Scientist: The target is the DNA repair protein RecO from Bacteroidota, with this sequence: MLTTNSNHTVNAITLRYLKYGDSSLIVSCYTLQYGLQSYMLKGVLSKGQKKIPRSFFEPLTILELQATENPENRLGFIKEAKVGYPFKSIPYDLNKKSLVFFLSEIIYQVVREEQSSNLLLYNYIYEKIIWLDKNQNVGIFHIKMMLDLTKYIGFYPNISNQKAPYFDLESGCMALIKPEDNYIKDPIKTYWLKILGIEFDEILEIQITKKYKLDILNSVIRYFELHLQQFKPPKSKKVLNEIFKTI
The starting nanobody, numbered sequentially along its chain, is: QVQLVESGGGSVQPGGSLRLSCVVSGYTFSIDEMGWFRQVPGKGLEWVSGIFTNTGSTYYADSVKGRFTISQDNAKNTVYLQMNSLKPEDTAMYYCAAVGITGGGEYEYDYWGKGTQVTVSS

The predicted pose of the binder on its target:
Amino acid sequence: MLTTNSNHTVNAITLRYLKYGDSSLIVSCYTLQYGLQSYMLKGVLSKGQKKIPRSFFEPLTILELQATENPENRLGFIKEAKVGYPFKSIPYDLNKKSLVFFLSEIIYQVVREEQSSNLLLYNYIYEKIIWLDKNQNVGIFHIKMMLDLTKYIGFYPNISNQKAPYFDLESGCMALIKPEDNYIKDPIKTYWLKILGIEFDEILEIQITKKYKLDILNSVIRYFELHLQQFKPPKSKKVLNEIFKTI
Amino acid sequence: QVQLVESGGGSVQPGGSLRLSCVVSGYTFSIDEMGWFRQVPGKGLEWVSGIFTNTGSTYYADSVKGRFTISQDNAKNTVYLQMNSLKPEDTAMYYCAAVGITGGGEYEYDYWGKGTQVTVSS
């Protein structure tokens, strides 16, 4: 039997939190060392013992924790937290805040299916949060990120036959014959191919009308619904759609 | 749509036991956490216990720790609250509640049952 109460340094990205009792939180984090983990944090809402700001638990905040781990499927415990990467823009930019709220819901659903840590996925998410903090004109960031995430979870689109007129969302492949249900065609298909074919830095150069952004996002959400078991469209989609109407 | 139905309440003498059940229907795979709350007339809701439905991890309010046990049977879509060594101050309306798999930042219990009465009196 291993001890469960030693403190460890944990590199964590916050996803969501729940208040419980009078002054305590349950915090869900995606961690480098342990994958998705939940942590108790007692007393953080009380004024007399406030060592850890509440702002640390806003979605997709990058932290370094001193925490216990629970190998017998019990909640861990946060003892200390400090900033792992200090945001320069995300907390002050409404569009970026909306994107991180939306993506925290997507990322939670992606990583909850994983049984262990995934170094490549953690590093991808970490790097792209930082990229978002540093860049402007990021209107398709969430779309590019969602499509990239499919690489780590086993249903990356197969676009090897780009001359085909359809992409079949159910099979995840290009199709010569119109599928009966759940497919995309031009112009949405061409936008998928463009987004899949570029490096992340190149998204700044893609011009997409507001109408097509919504259509592309909806098709990517449908792709997730078809391939990720138990997936539900994020609650924040309505807020994100309202922001897209203003951009 | 998710629905929660509690049962198993009743009257018991101090030191007795009851087991509450909460049956979940609708989109049950969209539930990550279940919890029990209680309300004494004239007081606010008090959180009692919670469970992560995927991992089975449990947690409790200090006032019930060691006396109450939350558990689940996923095959029946049911969460239980075993209440032992009951005290008169445990008298309350008991509610089960659920958190979905969506929601970022601060999230709350989205779904609530109608409650079941527990009365502990000599």

Colleague: All structures and effects here are computed predictions, and none is confirmed by experiment.

Scientist: What does T102D do? Thr102, in the binder's CDR3, makes a backbone hydrogen bond to the target's Arg16 and rests against Lys235.

Colleague: It outperforms the starting design in silico and becomes the current lead. Asp102 forms salt bridges with the target's Lys232 and Lys235, so a negative charge probably suits this positive patch.

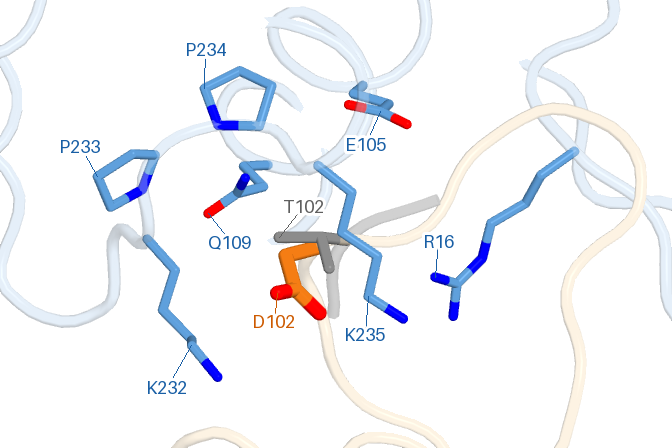
T102D near the target's Arg16, Lys232 and Lys235, with the old side chain gray, the new one orange and target residues blue. These views use one predicted model apiece and draw its polar contacts as dashes; the text goes by what most predictions agree on, which may be fewer bonds.

Scientist: And I101S? The neighboring Ile101 lies against the target's Gln109, Arg112, Gln230 and Lys232.

Colleague: The calculation strongly disfavors it and yields no reliable complex. Serine is probably too small and polar to replace isoleucine among those long side chains.

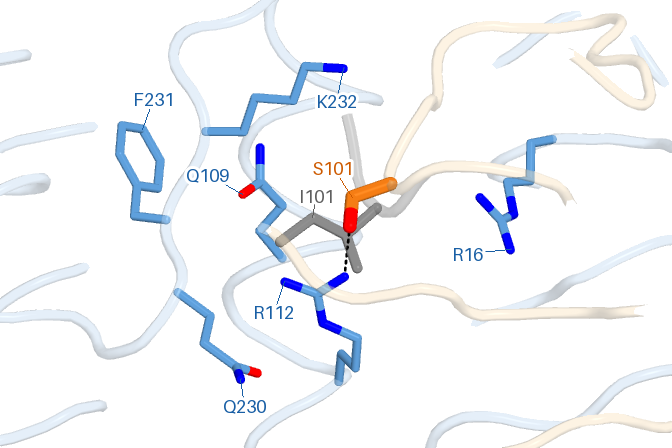
I101S with the target's Gln109, Arg112, Gln230 and Lys232.

Scientist: What about D102Y, at the aspartate paired with the target's two lysines?

Colleague: That mutant underperforms the current lead badly in silico, and its placement is uncertain. Tyrosine gives up the charge, and its ring may be too bulky here.

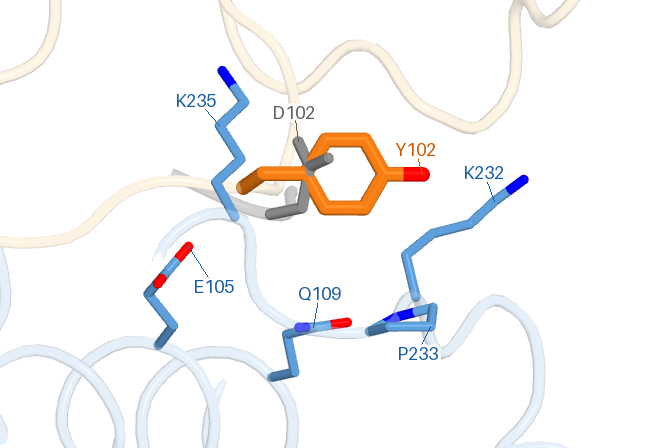
D102Y beside the target's Lys232 and Lys235.

Scientist: In CDR1, Asp32 forms salt bridges with the target's Arg16 and Arg112 and a hydrogen bond to Tyr108. How does D32N fare?

Colleague: It is heavily disfavored by the calculation, with no trustworthy binding arrangement. Asparagine has nearly the same shape but is neutral, which suggests the two arginines need a negative partner.

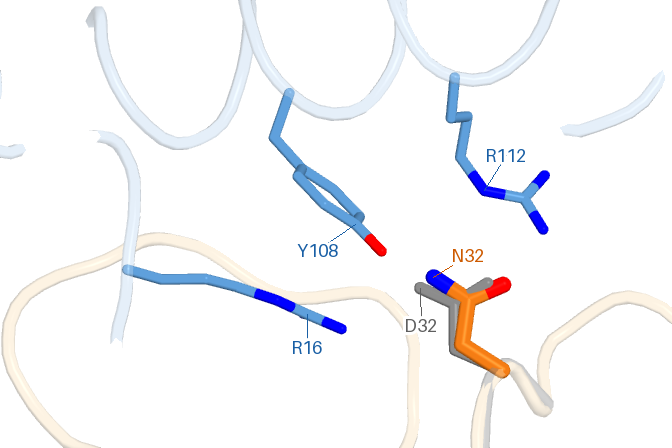
D32N, overlaid on the earlier design's pose, with the target's Arg16, Tyr108 and Arg112.

Scientist: Then Y107L. In CDR3, Tyr107 covers the target's strand from Arg16 to Leu18 and pairs backbones with Tyr17.

Colleague: It outperforms the current lead by a wide margin in silico and replaces it. Leucine keeps those contacts. Elsewhere, the binder's Glu33 reaches the target's Leu18 and Ile101 gains a backbone hydrogen bond to Arg16, although Asp102 loses its salt bridge to Lys235. The smaller side chain may let the loop settle better against the strand.

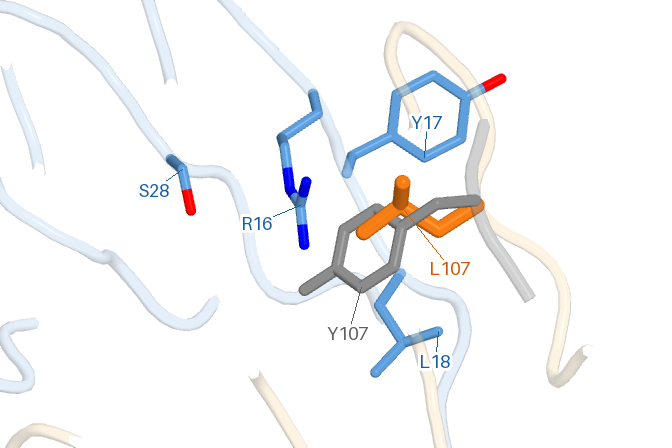
Y107L against the target's Arg16, Tyr17 and Leu18.

Scientist: How about F29S in CDR1, where Phe29 leans on the target's Gln230?

Colleague: The calculation favors it, making it the current lead. Ser29 still touches Gln230, so the ring appears dispensable, but the contacts don't explain the gain.

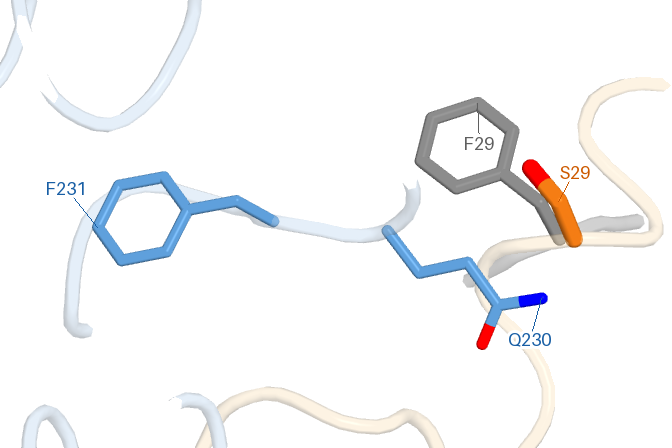
F29S near the target's Gln230 and Phe231.

Scientist: And S29G, removing the side chain that meets the target's Gln230?

Colleague: It comes out about level in silico, so serine stays. Glycine only grazes Gln230, while the binder's Tyr27 gains a hydrogen bond to the backbone of the target's Gln229. Side-chain contact at position 29 seems to matter little.

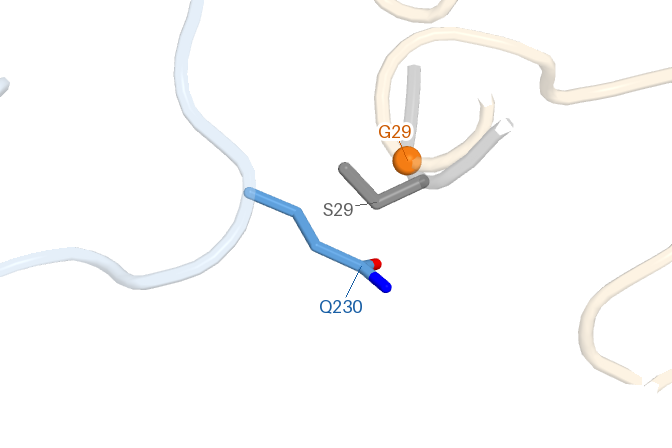
S29G beside the target's Gln230.

Scientist: What does I101S do in this background? Ile101 now also touches the target's Phe231 and bonds through its backbone to Arg16.

Colleague: It underperforms sharply in silico. Serine hardly reaches the surrounding target residues, and the binder's Gly100 loses its backbone hydrogen bond to Arg16. The bulk of isoleucine probably both fills this site and positions the loop.

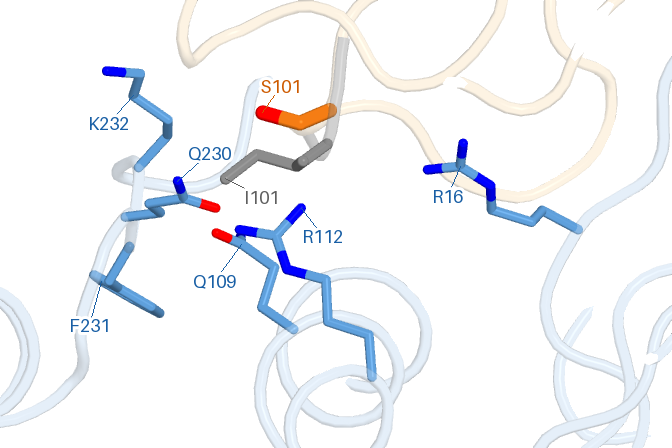
I101S among the target's Arg16, Gln109, Arg112, Phe231 and Lys232.

Scientist: Consider G105F. Gly105, in CDR3, pairs its backbone with that of the target's Tyr17.

Colleague: The calculation disfavors it. The pairing survives, and the ring reaches target residues including Leu15, Phe57, Pro59 and Phe101. However, the binder's Gly100 and Ile101 both lose backbone hydrogen bonds to Arg16, so making room for the ring may displace the loop.

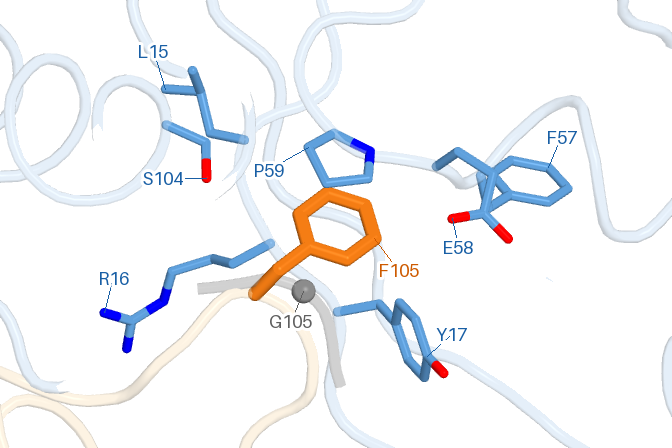
G105F with the target's Leu15, Tyr17, Phe57 and Pro59.

Scientist: And G103N? The backbone of the binder's Gly103 hydrogen-bonds to the target's Arg16 and Glu105.

Colleague: This mutant falls far short of the current lead in silico. Asn103 keeps the bond to Arg16 but loses the one to Glu105, and the binder's Asp32 and Asn54 no longer nestle against the target's Arg112. The loop may need a backbone shape that glycine adopts more easily.

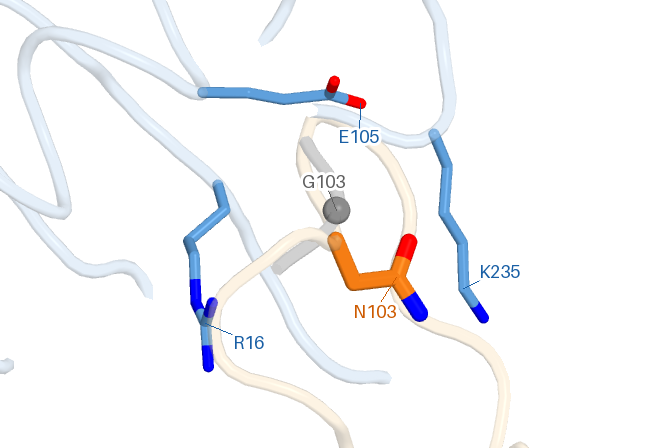
G103N near the target's Arg16 and Glu105.

Scientist: The binder's Gly100 also bonds to the target's Arg16 through its backbone. What happens with G100E?

Colleague: It is disfavored by the calculation, even though glutamate keeps that bond and adds a salt bridge to the target's Lys232. The binder's Ser29 loses touch with Gln230, but that hardly explains the result. Losing glycine's flexibility may cost more than the charge pair returns.

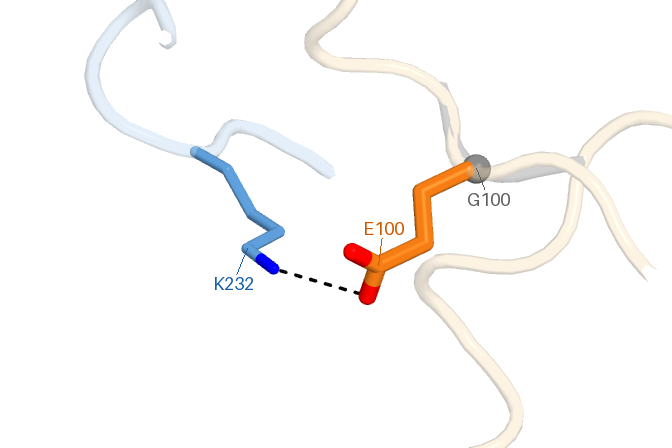
G100E beside the target's Lys232.

Scientist: What about L107Y, restoring tyrosine where leucine covers the target's Arg16, Tyr17 and Leu18?

Colleague: It underperforms by a large margin in silico. The local contacts persist, but the binder's Glu33 leaves the target's Leu18, and Asp32 and Asn54 lose their close fit with Arg112. Both directions of this change suggest that leucine lets the surrounding loops fit better.

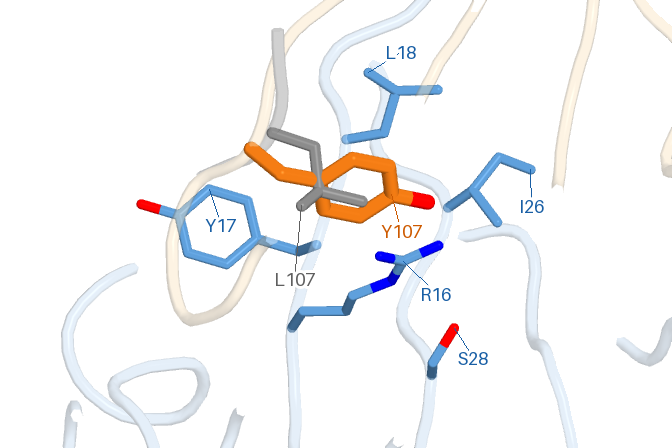
L107Y against the target's Arg16, Tyr17 and Leu18.

Scientist: Take E33H/S57R/D102N together. In CDR1, Glu33 touches the target's Leu18; in CDR2, Ser57 bonds to the backbone of Asn73; and in CDR3, Asp102 pairs with Lys232.

Colleague: The calculation favors the combination, which becomes the current lead. His33 stays on Leu18. Arg57 forms a salt bridge with the target's Glu69 and a hydrogen bond to Arg74's backbone, while the binder's Gly56 and Thr58 gain backbone bonds to Asn73. Asn102 trades its salt bridge for a hydrogen bond to the backbone of the target's Pro233. A closer CDR2 fit may help, but no single change can take the credit.

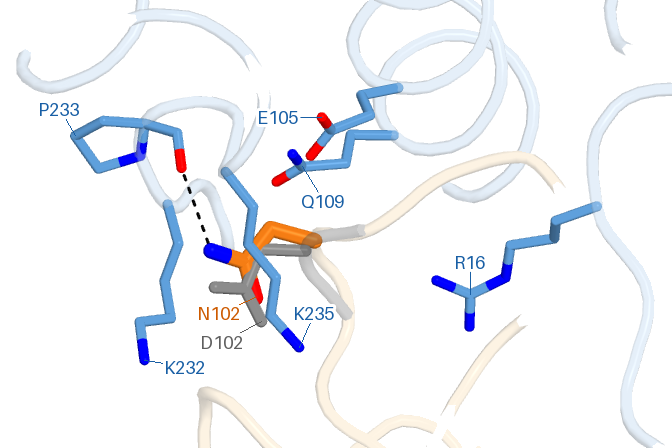
D102N with the target's Arg16, Lys232, Pro233 and Lys235.

Scientist: How does G105K fare? The binder's Gly105 now pairs backbones with the target's Leu15 and Tyr17.

Colleague: It underperforms the current lead in silico. Lysine forms a salt bridge with the target's Glu58, but the Leu15 pairing goes, as does the backbone bond from the binder's Asn102 to Arg16. As with phenylalanine, a large side chain seems to disturb the loop's backbone bonds.

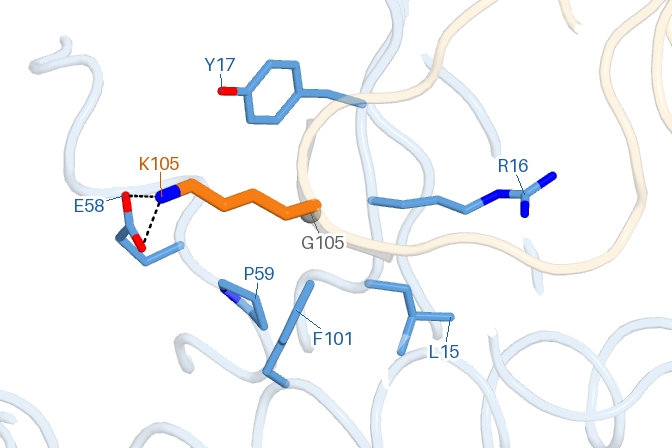
G105K near the target's Leu15, Tyr17, Glu58 and Pro59.

Scientist: And G104D? The binder's Gly104 only brushes the target's Leu15, Arg16, Phe101, Ser104 and Glu105.

Colleague: It is strongly disfavored by the calculation, which finds no dependable pose. There may be little room for a side chain, and the target's Glu105 could repel aspartate.

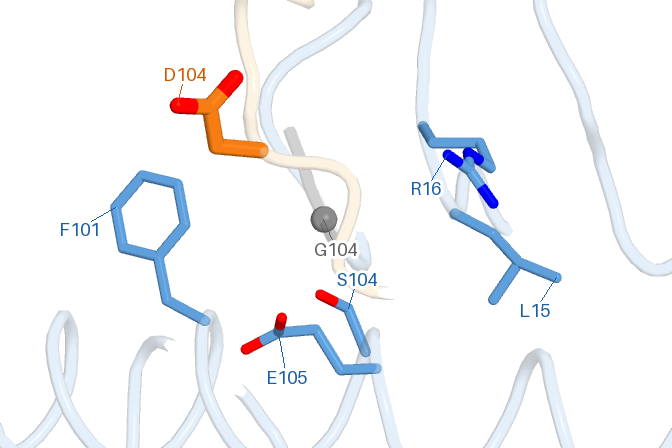
G104D among the target's Leu15, Arg16, Phe101, Ser104 and Glu105.

Scientist: What of D32I/G56N/L107E? Asp32 pairs with the target's Arg16 and Arg112, Gly56 in CDR2 bonds through its backbone to Asn73, and Leu107 lies along Arg16 to Leu18.

Colleague: The mutant underperforms severely in silico, with no credible complex. Losing the charge at position 32 would fit the D32N result, and glutamate may be unwelcome beside the target's Leu18, but the three effects can't be separated.

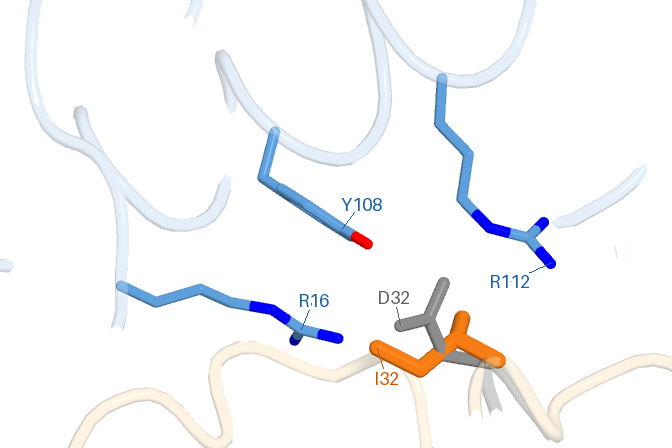
D32I, overlaid on the earlier design's pose, with the target's Arg16, Tyr108 and Arg112.

Scientist: Which design comes out best overall?

Colleague: The one carrying F29S/E33H/S57R/T102N/Y107L, which far outperforms the start in silico and has a confidently predicted interface: QVQLVESGGGSVQPGGSLRLSCVVSGYTSSIDHMGWFRQVPGKGLEWVSGIFTNTGRTYYADSVKGRFTISQDNAKNTVYLQMNSLKPEDTAMYYCAAVGINGGGELEYDYWGKGTQVTVSS

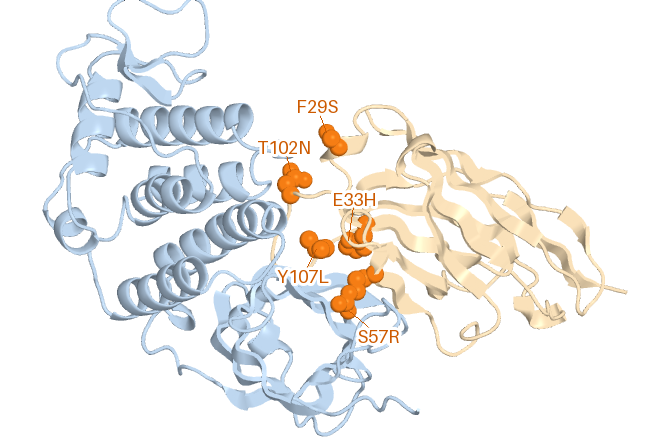
The final complex, with the target pale blue, the binder pale orange and side chains that differ from the start as orange spheres.

Scientist: So what does this target want from a binder?

Colleague: The predictions favor a binder organized around the target's strand from Leu15 to Leu18. That means a negative Asp32 facing the target's Arg16 and Arg112, a bulky hydrophobic Ile101 against Gln109, Arg112 and Gln230 to Lys232, and leucine rather than tyrosine at 107. They also favor glycine at binder positions 100, 103, 104 and 105, probably to preserve CDR3's backbone hydrogen bonds.

Position 102 suits a compact polar residue near the target's Lys232 and Lys235, and position 29 can be small. His33 on the target's Leu18 and Arg57 facing Glu69 are supported only together with Asn102.

The changes to avoid are neutralizing position 32, shrinking 101 to serine, putting tyrosine at 102 or 107, and replacing those CDR3 glycines, even when the new side chain offers a salt bridge.